The target is a DUF2642 domain-containing protein from Paenibacillus.

Target sequence: MSCKTQESLHDRAQRLLNQEALIVLGDDRELEGVILFMSSSCLVLRVCSDEVHLRVKIPFCKIREIFPGGGE

Starting binder sequence: NLMKLLKEIASANGVDIKDVEEVEVRLSKKMFKKVKKEILKSGDYTATFNPDKGEYEIDIDADGVLFIIYAPKELWEN

This is the structural model for those sequences.
Amino acid sequence: MSCKTQESLHDRAQRLLNQEALIVLGDDRELEGVILFMSSSCLVLRVCSDEVHLRVKIPFCKIREIFPGGGE
Amino acid sequence: NLMKLLKEIASANGVDIKDVEEVEVRLSKKMFKKVKKEILKSGDYTATFNPDKGEYEIDIDADGVLFIIYAPKELWEN
Repeated sequence: MSCKTQESLHDRAQRLLNQEALIVLGDDRELEGVILFMSSSCLVLRVCSDEVHLRVKIPFCKIREIFPGGGE
Repeated sequence: NLMKLLKEIASANGVDIKDVEEVEVRLSKKMFKKVKKEILKSGDYTATFNPDKGEYEIDIDADGVLFIIYAPKELWEN
């Protein structure tokens, strides 16, 4: 075991399937939602509000970081 | 203006369309009535009925991003 400074985004997304995640994009904008699905090239995030339910398909090349939602 | 409205809906939920390939959308009845008005004004859409679910899929290409809006039959036809 070494001091890990990075994990692949694909590995992080897979660990967070069906869980809240915070997606940090290349321009440092943040998007929070539930990761519903992933492929080798993209993930699908569910973003919901009272009036709007979105499922957004985001290519991994647009993502800078992925964190667990809820701050753990 | 349909493009502006769709971008505003996405942006209000933290989504910048430049960062995504596709956005699937389900809206409240109230919000959909607003969006439907703009869709009809634009004329630039494809609506396909799914009889198994009793709803329409309304596809809109907005600057290379595919917006897919699902609406109950009654909301789209009336």

Every structure and binding outcome here comes from computation, not experiment.

## Step 1: Asp19, Glu24, Val25

Binder Asp19 touches target Leu25, Glu24 pairs backbones with target Arg55, and Val25 rests against target Leu54. Would Asp19→Gly, Glu24→Leu and Val25→Asn weaken binding?

Yes, greatly, by prediction, so the starting design stays. No reliable complex emerges. A polar side chain beside target Leu54 may be costly, but no mutation is isolated.

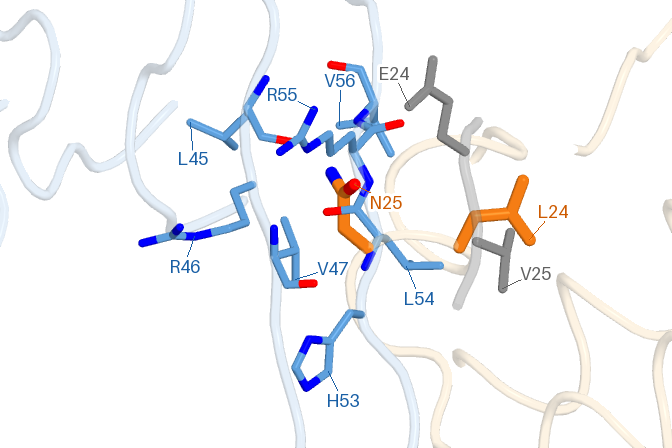
Val25→Asn and Glu24→Leu, overlaid on the earlier pose near target Leu54 and Arg55, with old side chains gray, new ones orange and target residues blue. The close-ups each come from a single predicted structure, whose polar contacts are dashed; some don't hold up in repeat predictions, and the text doesn't count them.

## Step 2: Val15, Arg26

Binder Val15 contacts target Leu31 and Val56, while Arg26 pairs backbones with target His53. Are Val15→Ala and Arg26→Asn harmful or helpful?

Very harmful, the prediction suggests, and both are dropped. The binder's placement becomes uncertain. Alanine may cover too little hydrophobic surface, or asparagine may suit the strand poorly.

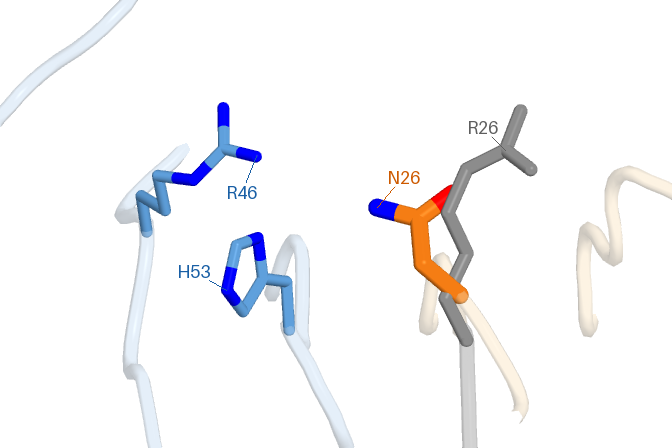
Arg26→Asn beside target Arg46 and His53.

## Step 3: Asn13

Asn13, in the binder's first helix, hydrogen-bonds to target Ser49 and touches target Val52 and Leu54. How would Asn13→Gln fare?

Likely better, and it becomes the best design so far. Glutamine keeps the same partners, so the contacts do not explain the gain, though its longer reach may ease the fit.

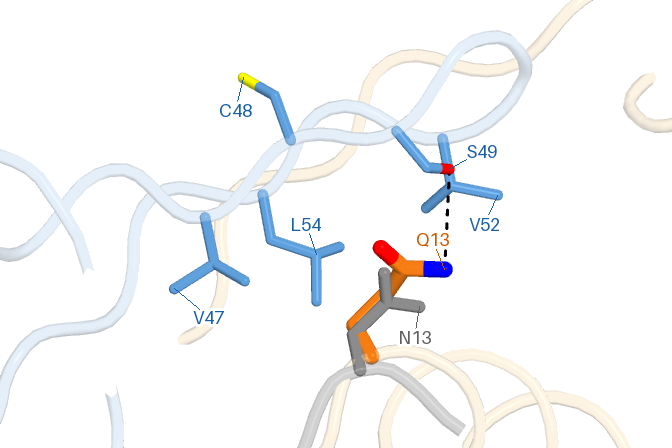
Asn13→Gln near target Ser49, Val52 and Leu54.

## Step 4: Ile9, Ala10, Gln13

In that helix, Ile9 meets target Val52, Ala10 grazes target Leu54, and Gln13 bonds to target Ser49. Does a variant with Ile9→Leu, Ala10→Gln and Gln13→Asp outperform the best design so far?

No, it is predicted to do far worse and is discarded. No dependable pose is found. Altered shape or a charge beside hydrophobic residues could be responsible.

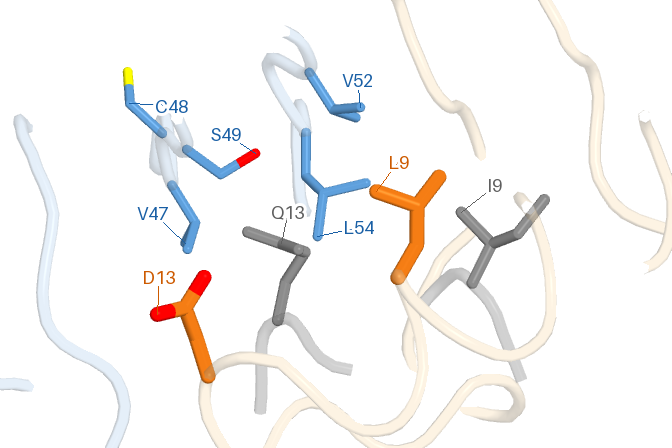
Gln13→Asp and Ile9→Leu near target Ser49, Val52 and Leu54.

## Step 5: Glu22

Binder Glu22 lies against target Lys57 and pairs with its backbone. Suppose Glu22→Asp were present: would binding suffer?

No, predicted binding is about as good as before, and Glu22 stays. Aspartate keeps both interactions, probably because backbone pairing depends little on side-chain length.

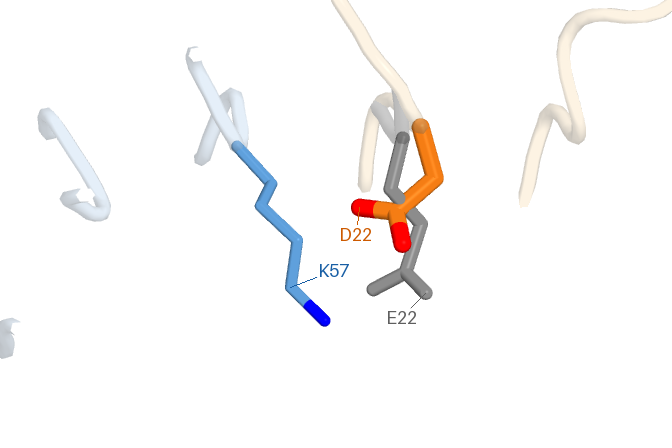
Glu22→Asp beside target Lys57.

## Step 6: Asp19, Glu22, Glu24

Binder Asp19 sits near the target's like-charged Asp27 and forms a salt bridge with target Arg29. Glu22 and Glu24 pair with target Lys57 and Arg55. Do Asp19→Asn, Glu22→Arg and Glu24→Ala hurt or help?

Neither, the model suggests, so none is kept. Asn19 trades the salt bridge for a hydrogen bond to target Asp27, and Arg22 brings like charge near target Lys57. The backbone pairing survives, which may matter more than these charges.

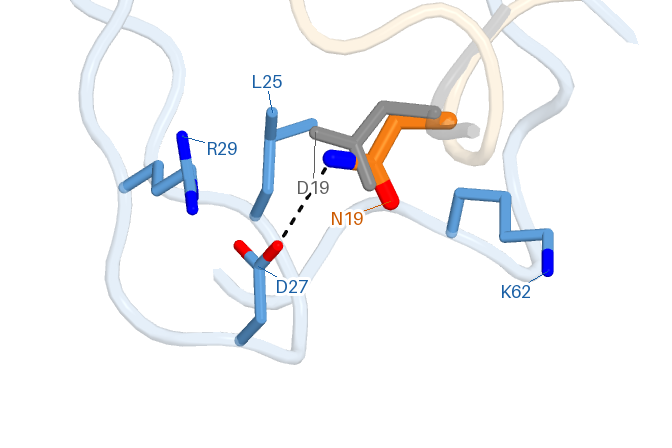
Asp19→Asn near target Leu25, Asp27 and Arg29.

## Step 7: Val15, Asp19, Arg26

Binder Val15 touches target Val56, Asp19 bridges to target Arg29, and Arg26 pairs with target His53. Were the binder to carry Val15→Thr, Asp19→Asn and Arg26→Ile, how would it compare?

Far worse, by prediction, and it is set aside. Thr15 still touches target Val56 and Ile26 leans on target His53, but binder Ile9 and Val23 lose hydrophobic contacts. Since Asn19 was tolerated in step 6, suspicion falls on threonine's polarity or the loss of arginine.

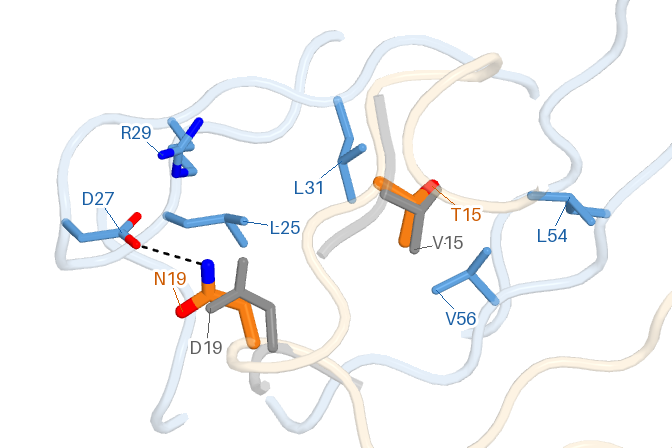
Asp19→Asn and Val15→Thr near target Asp27, Arg29 and Val56.

## Step 8: Lys18, Glu21, Arg26

Binder Lys18 and Glu21 form salt bridges with target Asp27 and Lys57, respectively, and Arg26 pairs with target His53. Is it fair to say that Lys18→Arg, Glu21→Tyr and Arg26→Tyr improve binding?

No, the expected binding is much poorer, and they are dropped. Tyr26 adds contact with target His53 and Arg55, but both salt bridges vanish. That may contribute, as may replacing Arg26 again.

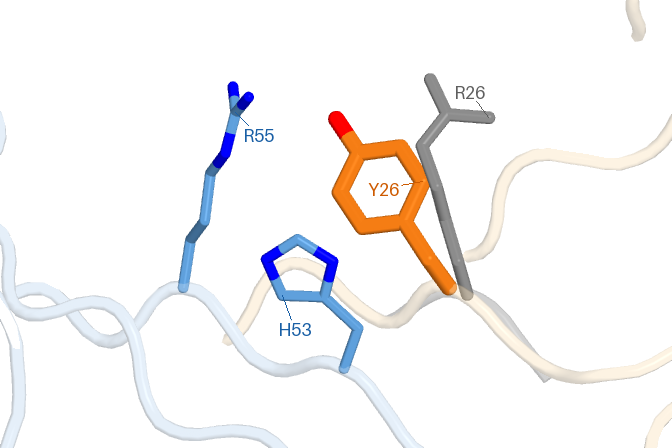
Arg26→Tyr beside target His53 and Arg55.

## Step 9: Glu21, Lys53

Besides its salt bridge, binder Glu21 lies against target Lys57 and Pro59, while binder Lys53 has no lasting target contact. Would Glu21→Ser and Lys53→Asp make a poorer binder?

Yes, a poorer one in the prediction, so neither is retained. Ser21 keeps only the backbone pairing, although binder Glu22 takes over the bridge. Serine is probably too short to cover target Pro59, but an indirect effect of Asp53 remains possible.

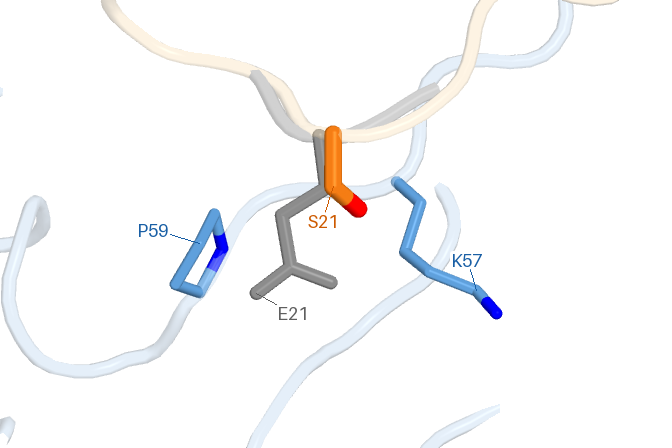
Glu21→Ser near target Lys57 and Pro59.

## Step 10: Gly14, Glu24

Gly14, in a binder loop, brushes target Arg29 and Leu31, and Glu24 runs alongside target Arg55. Are Gly14→Phe and Glu24→Asp harmful or helpful?

Harmful, according to the model, and both are dropped. Asp24 gains a salt bridge to target Arg55, while Phe14 adds little contact. The loop may need glycine's flexibility, or aspartate may weaken the strand.

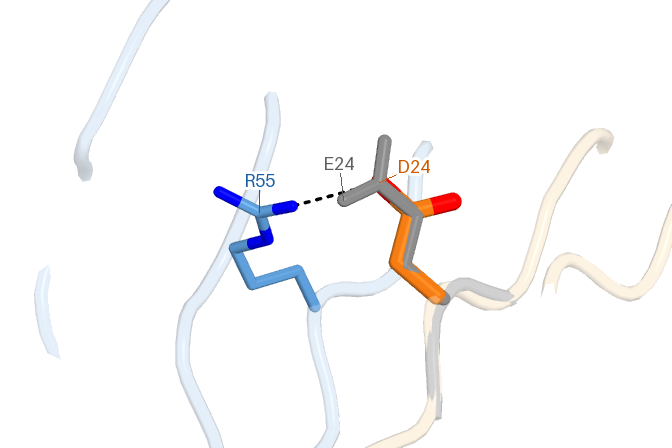
Glu24→Asp beside target Arg55.

## Step 11: Ile9

Binder Ile9 rests against target Val52. How would the binder fare with Ile9→Phe?

Likely far worse, so isoleucine stays. The complex can no longer be modelled with confidence. With leucine also present in a losing variant, this site seems to need isoleucine's shape as well as hydrophobicity.

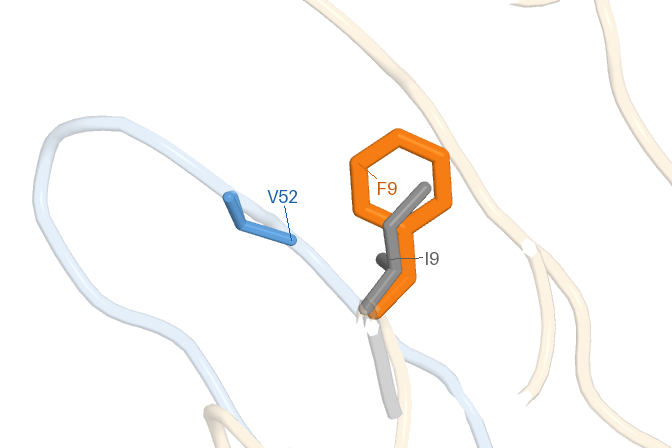
Ile9→Phe beside target Val52.

## Step 12: Gly14, Leu27

Binder Gly14 lies at the edge of target Arg29 and Leu31, and Leu27 contacts target Val52. Do Gly14→Trp and Leu27→Phe beat the best design so far?

No, they are predicted to fall far short and are discarded. Trp14 only skims the target. Phe27 still meets target Val52, but binder Gln13 loses that contact and Val23 loses target Leu54. The rings may crowd their neighbors.

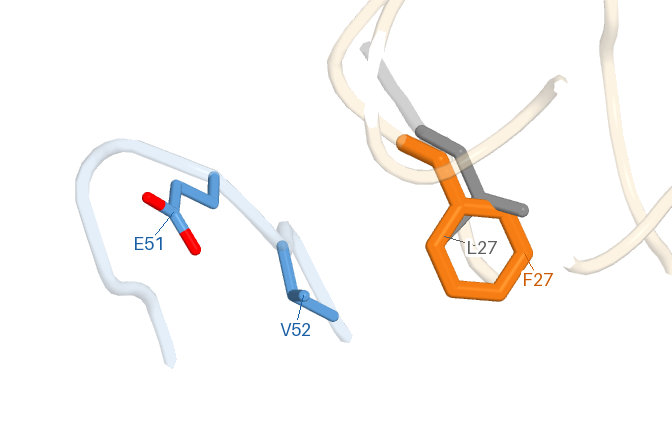
Leu27→Phe near target Glu51 and Val52.

## Step 13: Leu27, Met31

Binder Leu27, on the first strand, and Met31, in the second helix, both touch target Val52. Would Leu27→Met and Met31→Leu weaken binding?

No, predicted binding improves, making this the best design so far. Both new residues only graze target Glu51 and Val52, while contact with target Leu54 passes from binder Val23 to Val15. Subtle repacking may help, but the contacts offer no clear explanation.

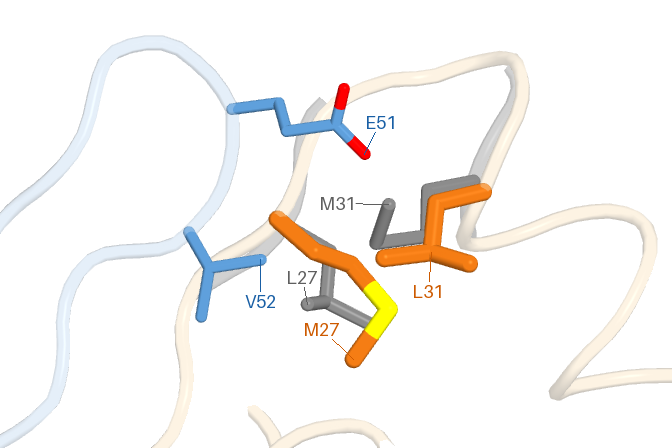
Met31→Leu and Leu27→Met near target Glu51 and Val52.

## Step 14: Asp19, Glu21, Glu22

Binder Asp19 bridges to target Arg29 and Glu21 to target Lys57, which Glu22 also touches. Do Asp19→Asn, Glu21→Gln and Glu22→Leu hurt or help?

Neither, by prediction, and none is carried forward. Both bridges go, but Asn19 bonds to target Asp27 and binder Glu24 bridges to target Arg55. Gln21 still covers target Lys57 and Pro59, suggesting that length matters more than charge there.

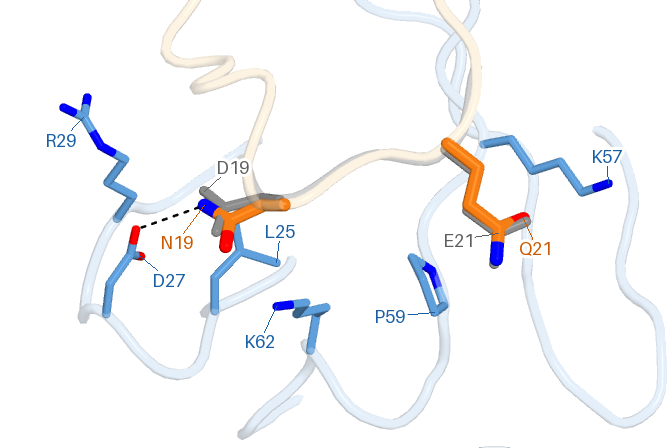
Asp19→Asn and Glu21→Gln near target Asp27, Lys57 and Pro59.

## Step 15: Val20, Val23, Val25

Binder Val20 skims the target from Val56 to Pro59, Val23 touches target Val56, and Val25 meets target Leu54. Were the binder to carry Val20→Met, Val23→Ile and Val25→Ala, how would it fare?

Likely better, and it becomes the best design so far. Met20 settles against target Val56 and Ile58, Ile23 retains target Val56, and Ala25 makes only light contact. Binder Gln13 gains a hydrogen bond to target Val47, and Gly14 to target Arg29, while Lys18 and Glu21 lose their salt bridges. A closer hydrophobic fit may outweigh those losses, though no mutation can be credited alone.

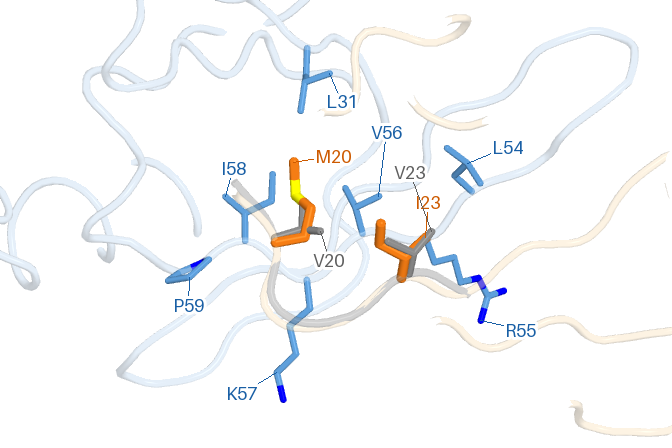
Val20→Met and Val23→Ile near target Leu54, Val56 and Ile58.

## Step 16: Lys53, Ala62, Glu74

Binder Lys53, Ala62 and Glu74 make no sustained contact with the target. Is it correct that Lys53→Tyr, Ala62→Val and Glu74→Lys improve binding?

No, predicted performance is on par, and they are left out. The new residues also stay clear of the target, which probably explains the tie, although binder Gly14 loses its bond to target Arg29.

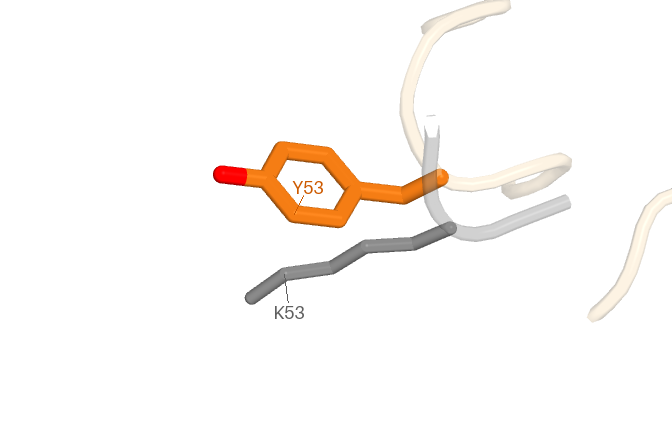
Lys53→Tyr, with no target residue close enough to be drawn.

## The resulting design

The best design overall comes from step 15 and carries Asn13→Gln, Val20→Met, Val23→Ile, Val25→Ala, Leu27→Met and Met31→Leu. It is predicted to bind far better than the starting design, with a confidently modelled interface.

Final binder sequence: NLMKLLKEIASAQGVDIKDMEEIEARMSKKLFKKVKKEILKSGDYTATFNPDKGEYEIDIDADGVLFIIYAPKELWEN

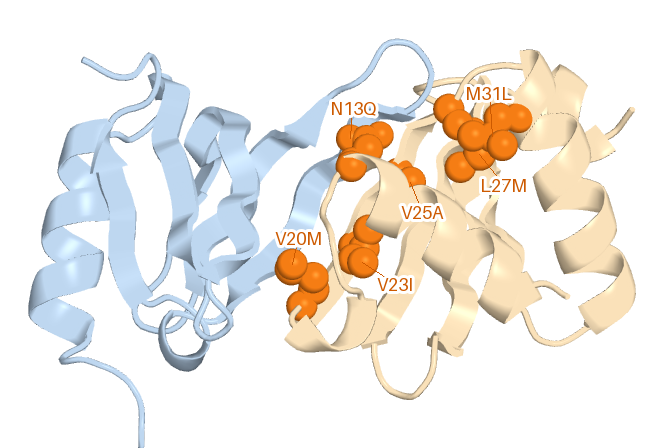
The whole final complex, with the target pale blue, the binder pale orange and side chains that differ from the start as orange spheres.

## What this target wants

The predictions favor backbone pairing of binder residues 21, 22, 24, 26 and 28 along the target from Lys57 to Glu51. Beside this, they favor nonpolar side chains over target Val52, Leu54, Val56 and Ile58, supplied by binder Ile9, Val15, Met20 and Ile23. They also favor binder Gln13 reaching target Ser49, a long side chain at 21 covering target Pro59, and Met27 together with Leu31.

Charge at binder positions 19, 21, 22 and 24 appears negotiable. The predictions argue most directly against phenylalanine at 9. On evidence from combined mutations only, they also discourage aromatic rings at 14 or 27, polar residues at 15 or 25, and replacing Arg26.